# Mutating a nanobody against a rubrerythrin domain protein

The target is a bacterial rubrerythrin diiron-binding domain-containing protein.

Target sequence: MSNKPSYLGLLNAIAVGESRGYQLLSTWAGCTRDAELAKVLNVIALREQEHAAAFEKRICELGYSVRRKDDPAFDARLEAAGSAISDRKKFKKVLGFSKKNASKKNADARNQPDQFANFFNDPNIDIQTGALLGRFIAEERDSGRHLRGAYESLNGRAASAPEGEGRELDQICARLDSLTATIEELKAARSG

Starting nanobody, numbered sequentially along its chain: DVQLVESGGGLVQPGGSLRLSCAASGRLFSFLPMGWFRQAPGKEREFVVAIDLFGNTKDAVSLEGRFTISRDNAKNTVYLQINSLRPEDTAVYYCASFFAWDLFSAIYPEQYDYWGQGTLVTVSS

This is the structural model for those sequences.
């Protein structure tokens, strides 16, 4: 084993990152009251769980083991995923979405040439690893599309409320969200 | 193994703009988040901006959006556009990368596995 594959660090980062992603998304899916968002999060969480296992398997087949690296941001992200904050805030705190960047980032990804062509034409990448990475990339792009759609749906509902009644409803929902957060803080303080 | 080489540094006037380049070797470029750090004399290395493999970016809030990252996967190159240059932007600028799928930990230099040699930017009046 004197010639460690150059891509081993990539496989390891995927295995660890997808295992963490599973924890984040499954925790969030268990908290949200938005049934459609919960479906999206649960499907993607299952994918990330499967990716973590598949990449760990490949690392082991190559003669290595997954090496976990500390991720200083993970604990805060997991706490946010399980908290009472709104789904819109969770898109920011758990997934890094922002109003200014969400559509621009996805538009750039959709219109770029295949950024991985040089990698997949590399004869030093064995066919099993190449096939696994190809499937992973396709599924990650699909997951990204679904998450962006869900995020835009949340922003569209909040931003495009009908005149009068819609504005009043948004104000009522914002006050209910605030009250819910206060109740959760009070429950945590009294239970703790 | 990944090698990173910065270029484009130099002397600029306050208020000017500069574009730095980071040329990468290796076949894994398209999978790597790329980041820019800077280090002024006597100071610690400071996060500037990063971009992931899907084009999402994260920038340091204190820099007020004056720094824009982009990548050209066909040329294995990352760019840093610096606008509205100020004397406090004088530093050696480093390109760096690491294996990850998001940018939450991109602000921590210890997360980065590969570093360039740096390119000096001097902003003088």

All structures and outcomes here are computed, not measured.

## F104E

The binder's Phe104, in CDR3, rests against target Arg77 and Lys93 through Gly96. What happens if it becomes glutamate?

Prediction: The candidate is a far poorer predicted binder, and the starting design remains the incumbent. Of those partners, Glu104 keeps only Arg77. Despite its positive charges, this patch probably favors a broad nonpolar side chain.

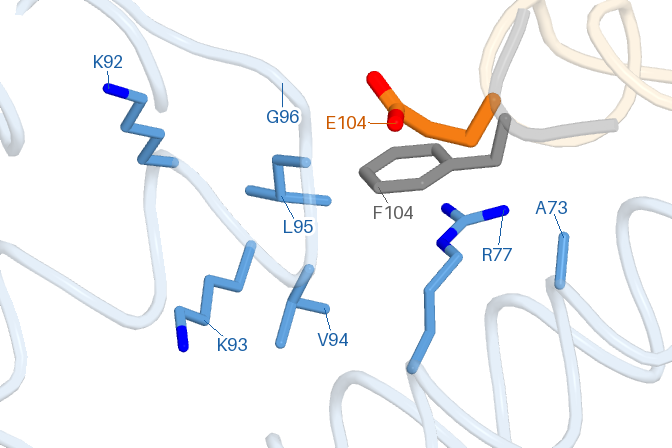
F104E, old side chain gray and new orange, with target Ala73, Arg77 and Lys92 through Gly96 in blue. Throughout, dashed lines are the polar contacts of just the one model drawn; the text follows the consensus of the predictions, so the two can differ.

## F31A and Q111E

In CDR1, Phe31 meets target Leu10, Phe116, Phe119 and Ile137, while CDR3's Gln111 contacts target Lys69 and Pro72. How do alanine and glutamate fare in their places?

Prediction: This pair is predicted to bind far worse and is dropped. The nanobody cannot be placed reliably on the target. Removing a ring from a hydrophobic cluster is a plausible cause, though the mutations are not separated here.

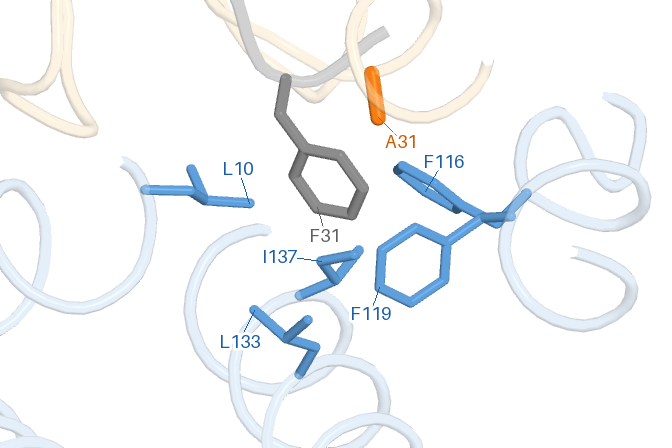
F31A among target Leu10, Phe116, Phe119, Leu133 and Ile137.

## R27Y and A100I

Arg27 in CDR1 forms a salt bridge with target Asp122, and Ala100 in CDR3 grazes target Ala13. What do tyrosine and isoleucine do here?

Prediction: They make a poorer predicted binder, so the incumbent stays. Tyr27 only brushes Asp122, Ile100 finds no lasting partner, and binder Ser30 and Leu53 lose hydrogen bonds to target Gln115. Either the lost charge or the added bulk could be responsible.

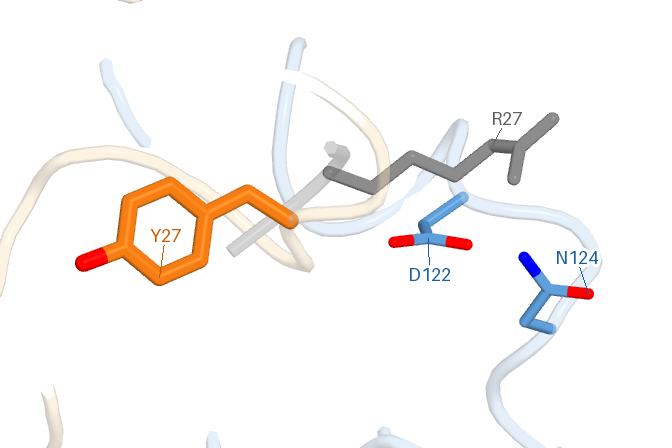
R27Y beside target Asp122 and Asn124.

## R27K and D59P

Suppose binder Arg27, paired with target Asp122, becomes lysine, while CDR2's Asp59, without a steady target partner, becomes proline. What follows?

Prediction: The candidate is predicted to bind better and becomes the incumbent. Lys27 loses the salt bridge, and Pro59 just reaches target Glu185. The nanobody shifts, bringing framework Glu44 against target Ala189 and Arg190 and letting the backbone of framework Val61 hydrogen-bond to Glu185. This wider footprint may explain the gain, which neither mutation can claim alone.

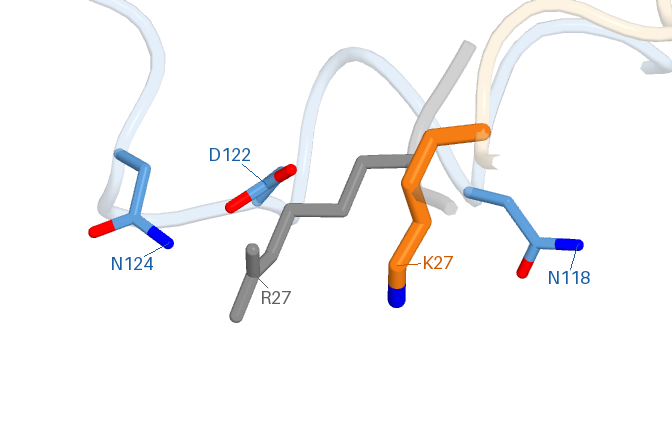
R27K near target Asn118, Asp122 and Asn124.

## F99H

Phe99 in CDR3 covers target Gly9 and Leu10. How does histidine compare?

Prediction: It gives a far poorer predicted binder and is discarded. His99 retains Gly9 but loses Leu10, and binder Phe31 parts from target Ile137. A smaller, polar ring probably suits this nonpolar surface less well.

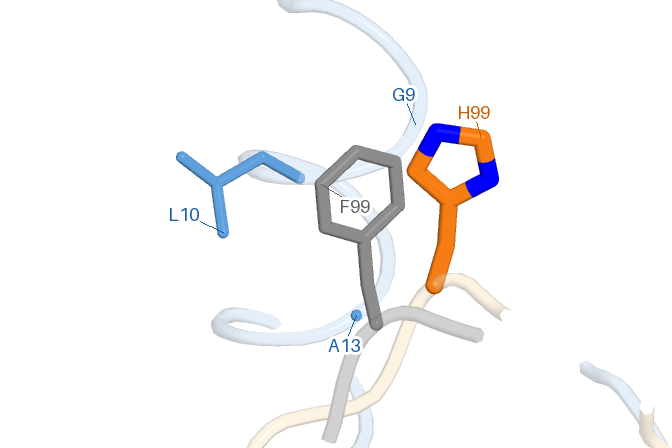
F99H with target Gly9, Leu10 and Ala13.

## D102P

CDR3's Asp102 makes a salt bridge with target Arg77. What does proline bring?

Prediction: The nanobody is predicted to bind far worse, so aspartate stays. Pro102 has no stable target contact, and the binder moves, with its Trp101 reaching target Ala13, Glu18 and Glu140. The broken charge pair likely matters, and proline may also distort the loop.

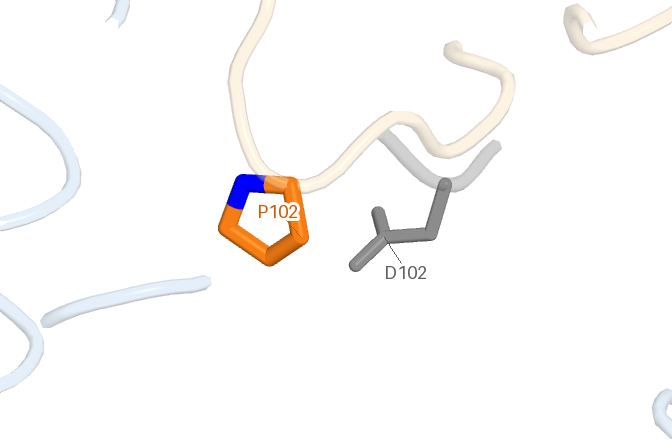
D102P, with the old binder overlaid on the new pose and no target residue near enough to draw.

## K27R and I107P

Binder Lys27 lightly touches target Asn118, Phe119 and Asp122, while CDR3's Ile107 lies against target Glu184, Glu185 and Ala188. What if arginine returns at 27 and proline enters at 107?

Prediction: The result is a poorer predicted binder, and neither mutation is kept. Arg27 leans on Asp122, but Pro107 disengages, and the framework contacts of Glu44 and Val61 disappear. The losses around target Glu185 seem the likelier cause.

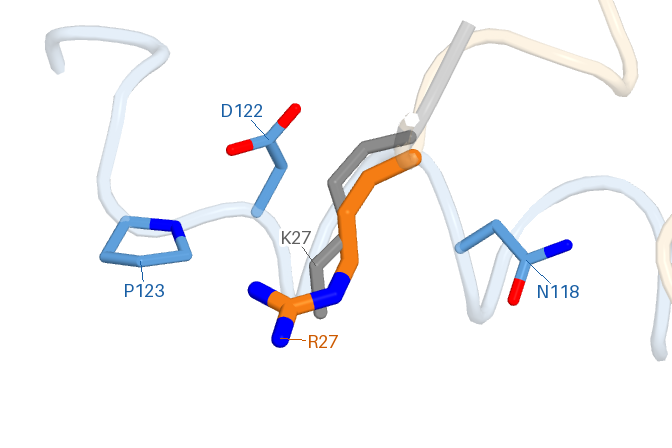
K27R beside target Asn118, Asp122 and Pro123.

## F99I and W101H

In CDR3, Phe99 contacts target Gly9 and Leu10, and Trp101 contacts target Ile14 and Phe136. What comes of isoleucine and histidine, respectively?

Prediction: The incumbent holds, as this candidate is predicted to bind worse. Ile99 keeps only Gly9, while His101 turns to target Gly17 and Glu18, hydrogen-bonding to the latter. Binder Phe54 gains target Glu140 and Arg141, but these additions apparently cannot repay the lost hydrophobic contacts.

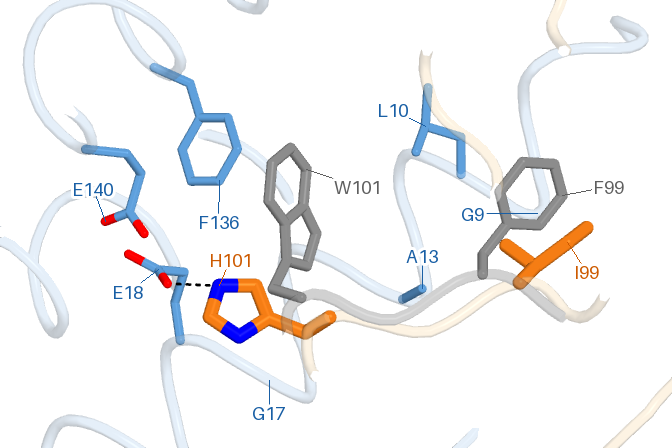
F99I and W101H near target Gly9, Leu10, Gly17, Glu18 and Phe136.

## I107P

Binder Ile107 sits against target Glu184, Glu185 and Ala188. What does proline do on its own?

Prediction: This too is a poorer predicted binder and is set aside. Pro107 loses its hold, and framework Glu44 and Val61 again let go, so these losses need no change at 27. Isoleucine probably helps seat the nanobody along this target helix.

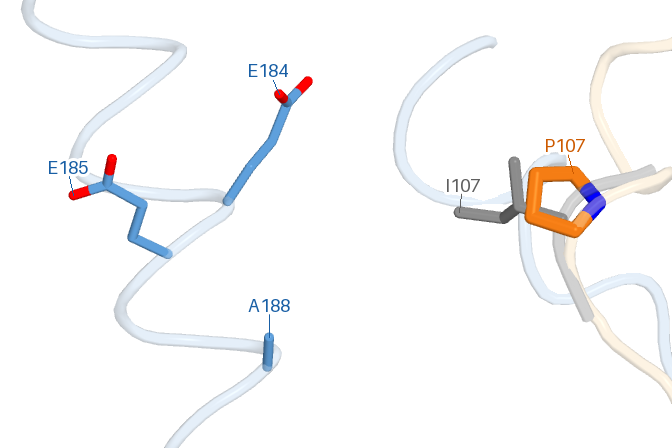
I107P facing target Glu184, Glu185 and Ala188.

## D102S

Consider again the salt bridge between binder Asp102 and target Arg77. How does a small, neutral serine fare?

Prediction: With serine the design is predicted to bind far worse, leaving the incumbent unchanged. Ser102 scarcely reaches Arg77, and framework Ser62 loses its hydrogen bonds to target Glu185. Since serine and proline both cost so much, the missing negative charge is the likely common cause.

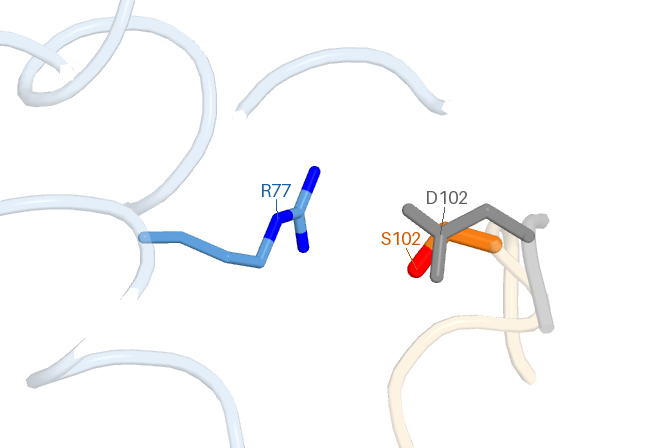
D102S opposite target Arg77.

## A100S and W101F

Binder Ala100 now has no regular target partner, while its neighbor Trp101 meets target Ile14 and Phe136. What changes with serine at 100 and phenylalanine at 101?

Prediction: The candidate is predicted to bind about as well and is not adopted. Ser100 stays unengaged, Phe101 keeps both partners and adds target Leu10, and binder Lys27 gains a salt bridge to target Asp122. A nonpolar aromatic ring at 101 may be sufficient.

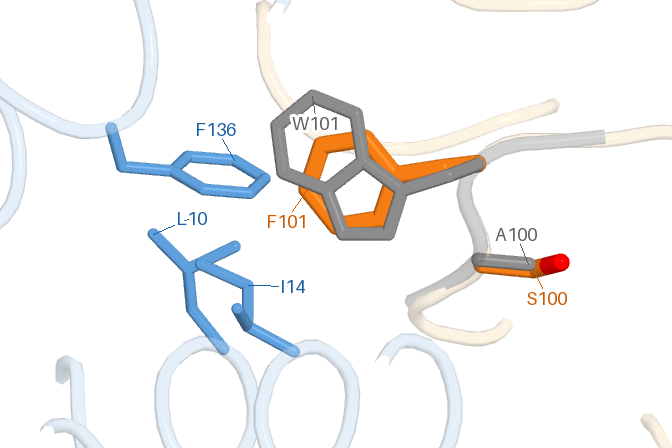
A100S and W101F with target Leu10, Ile14 and Phe136.

## P33I

Pro33 in CDR1 makes no sustained contact with the target. What is the effect of isoleucine?

Prediction: A better predicted binder emerges and becomes the incumbent. Ile33 does not engage the target either, but binder Glu110 gains hydrogen bonds to target Lys69 and Gly192, while binder Gln111 releases target Lys69 and Pro72. The effect may be indirect, through loop shape, as contacts at 33 cannot explain it.

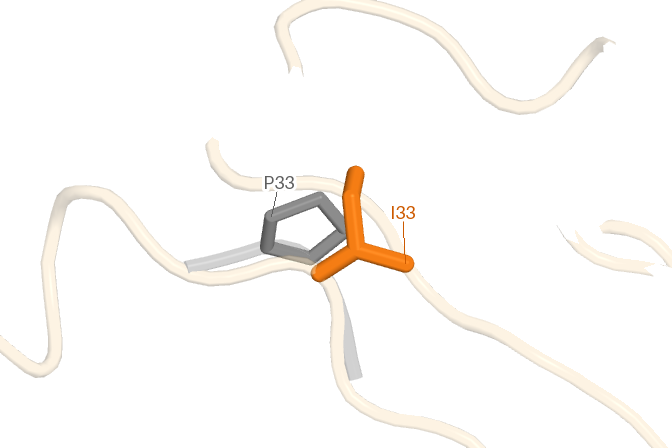
P33I, with no target residue close enough to show.

## F104I

Binder Phe104 still spans target Arg77 and Lys93 through Gly96. How does isoleucine, also hydrophobic, compare?

Prediction: It yields a poorer predicted binder, so phenylalanine remains. Ile104 reaches only target Arg77 and Leu95. Hydrophobicity alone seems insufficient without the ring's breadth.

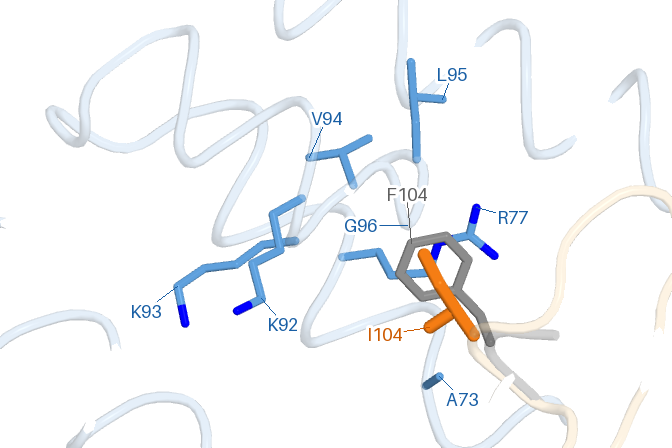
F104I with target Ala73, Arg77 and Lys92 through Gly96.

## E110D

CDR3's Glu110 touches target Ser191 and hydrogen-bonds to target Lys69 and Gly192. What if it is shortened to aspartate?

Prediction: The two designs are comparable predicted binders, and the incumbent stays. Asp110 keeps only its backbone bond to Lys69, suggesting that contacts with the very end of the target contribute little.

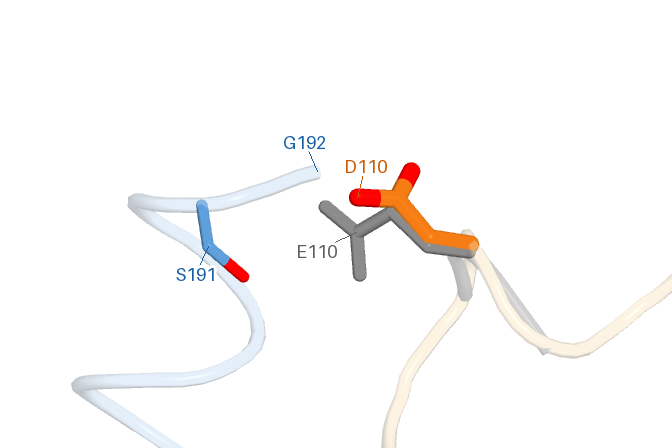
E110D near target Ser191 and Gly192.

## Q111E

Binder Gln111 now hydrogen-bonds to the backbone of target Asp70 and rests on target Asp71. What does glutamate do here?

Prediction: The candidate is predicted to bind worse and is not retained. Glu111 moves to target Lys69 and Pro72, while binder Glu110 loses its bonds to target Lys69 and Gly192. The two aspartates may repel the new charge.

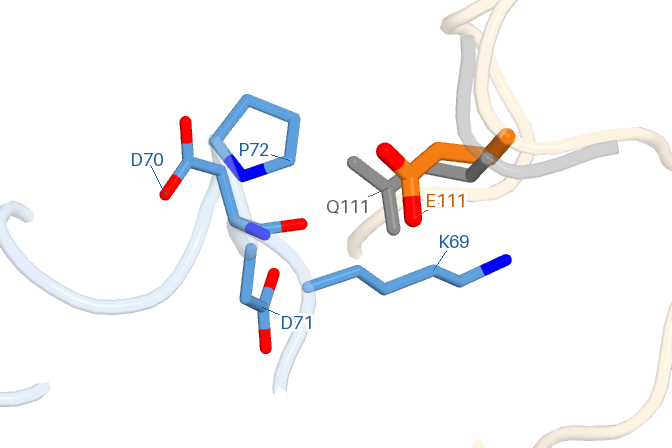
Q111E alongside target Lys69, Asp70, Asp71 and Pro72.

## R27K, P33I and D59P together

The best design carries these three mutations and is predicted to bind far better than the start.

Final sequence: DVQLVESGGGLVQPGGSLRLSCAASGKLFSFLIMGWFRQAPGKEREFVVAIDLFGNTKPAVSLEGRFTISRDNAKNTVYLQINSLRPEDTAVYYCASFFAWDLFSAIYPEQYDYWGQGTLVTVSS

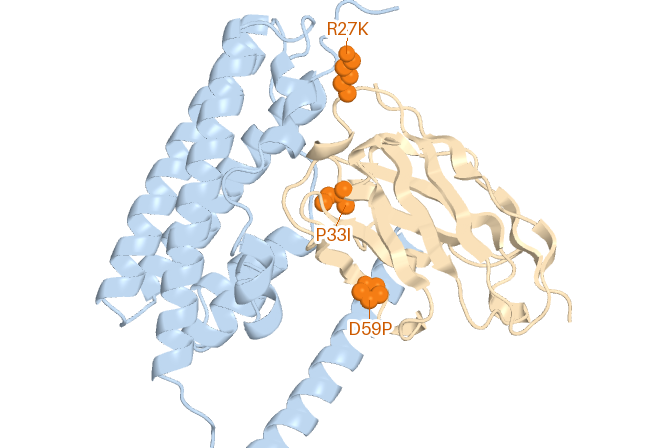
The final complex, target pale blue and binder pale orange, with the mutated side chains as orange spheres.

What does this target want from a binder? The predictions favor nonpolar aromatic rings: Phe104 against target Arg77 and Lys93 through Gly96, Phe99 over target Gly9 and Leu10, tryptophan or perhaps phenylalanine at 101 by target Ile14 and Phe136, and probably Phe31 against target Phe116 and Phe119. They also favor acidic Asp102 opposite target Arg77, Ile107 along the target helix bearing Glu185, and neutral Gln111 beside target Asp70 and Asp71. Binder Ile33 and the pairing of Lys27 with Pro59 appear to help indirectly.

The predictions argue against small or polar replacements for those rings, loss of the charge at 102, proline at 107 and a negative charge at 111.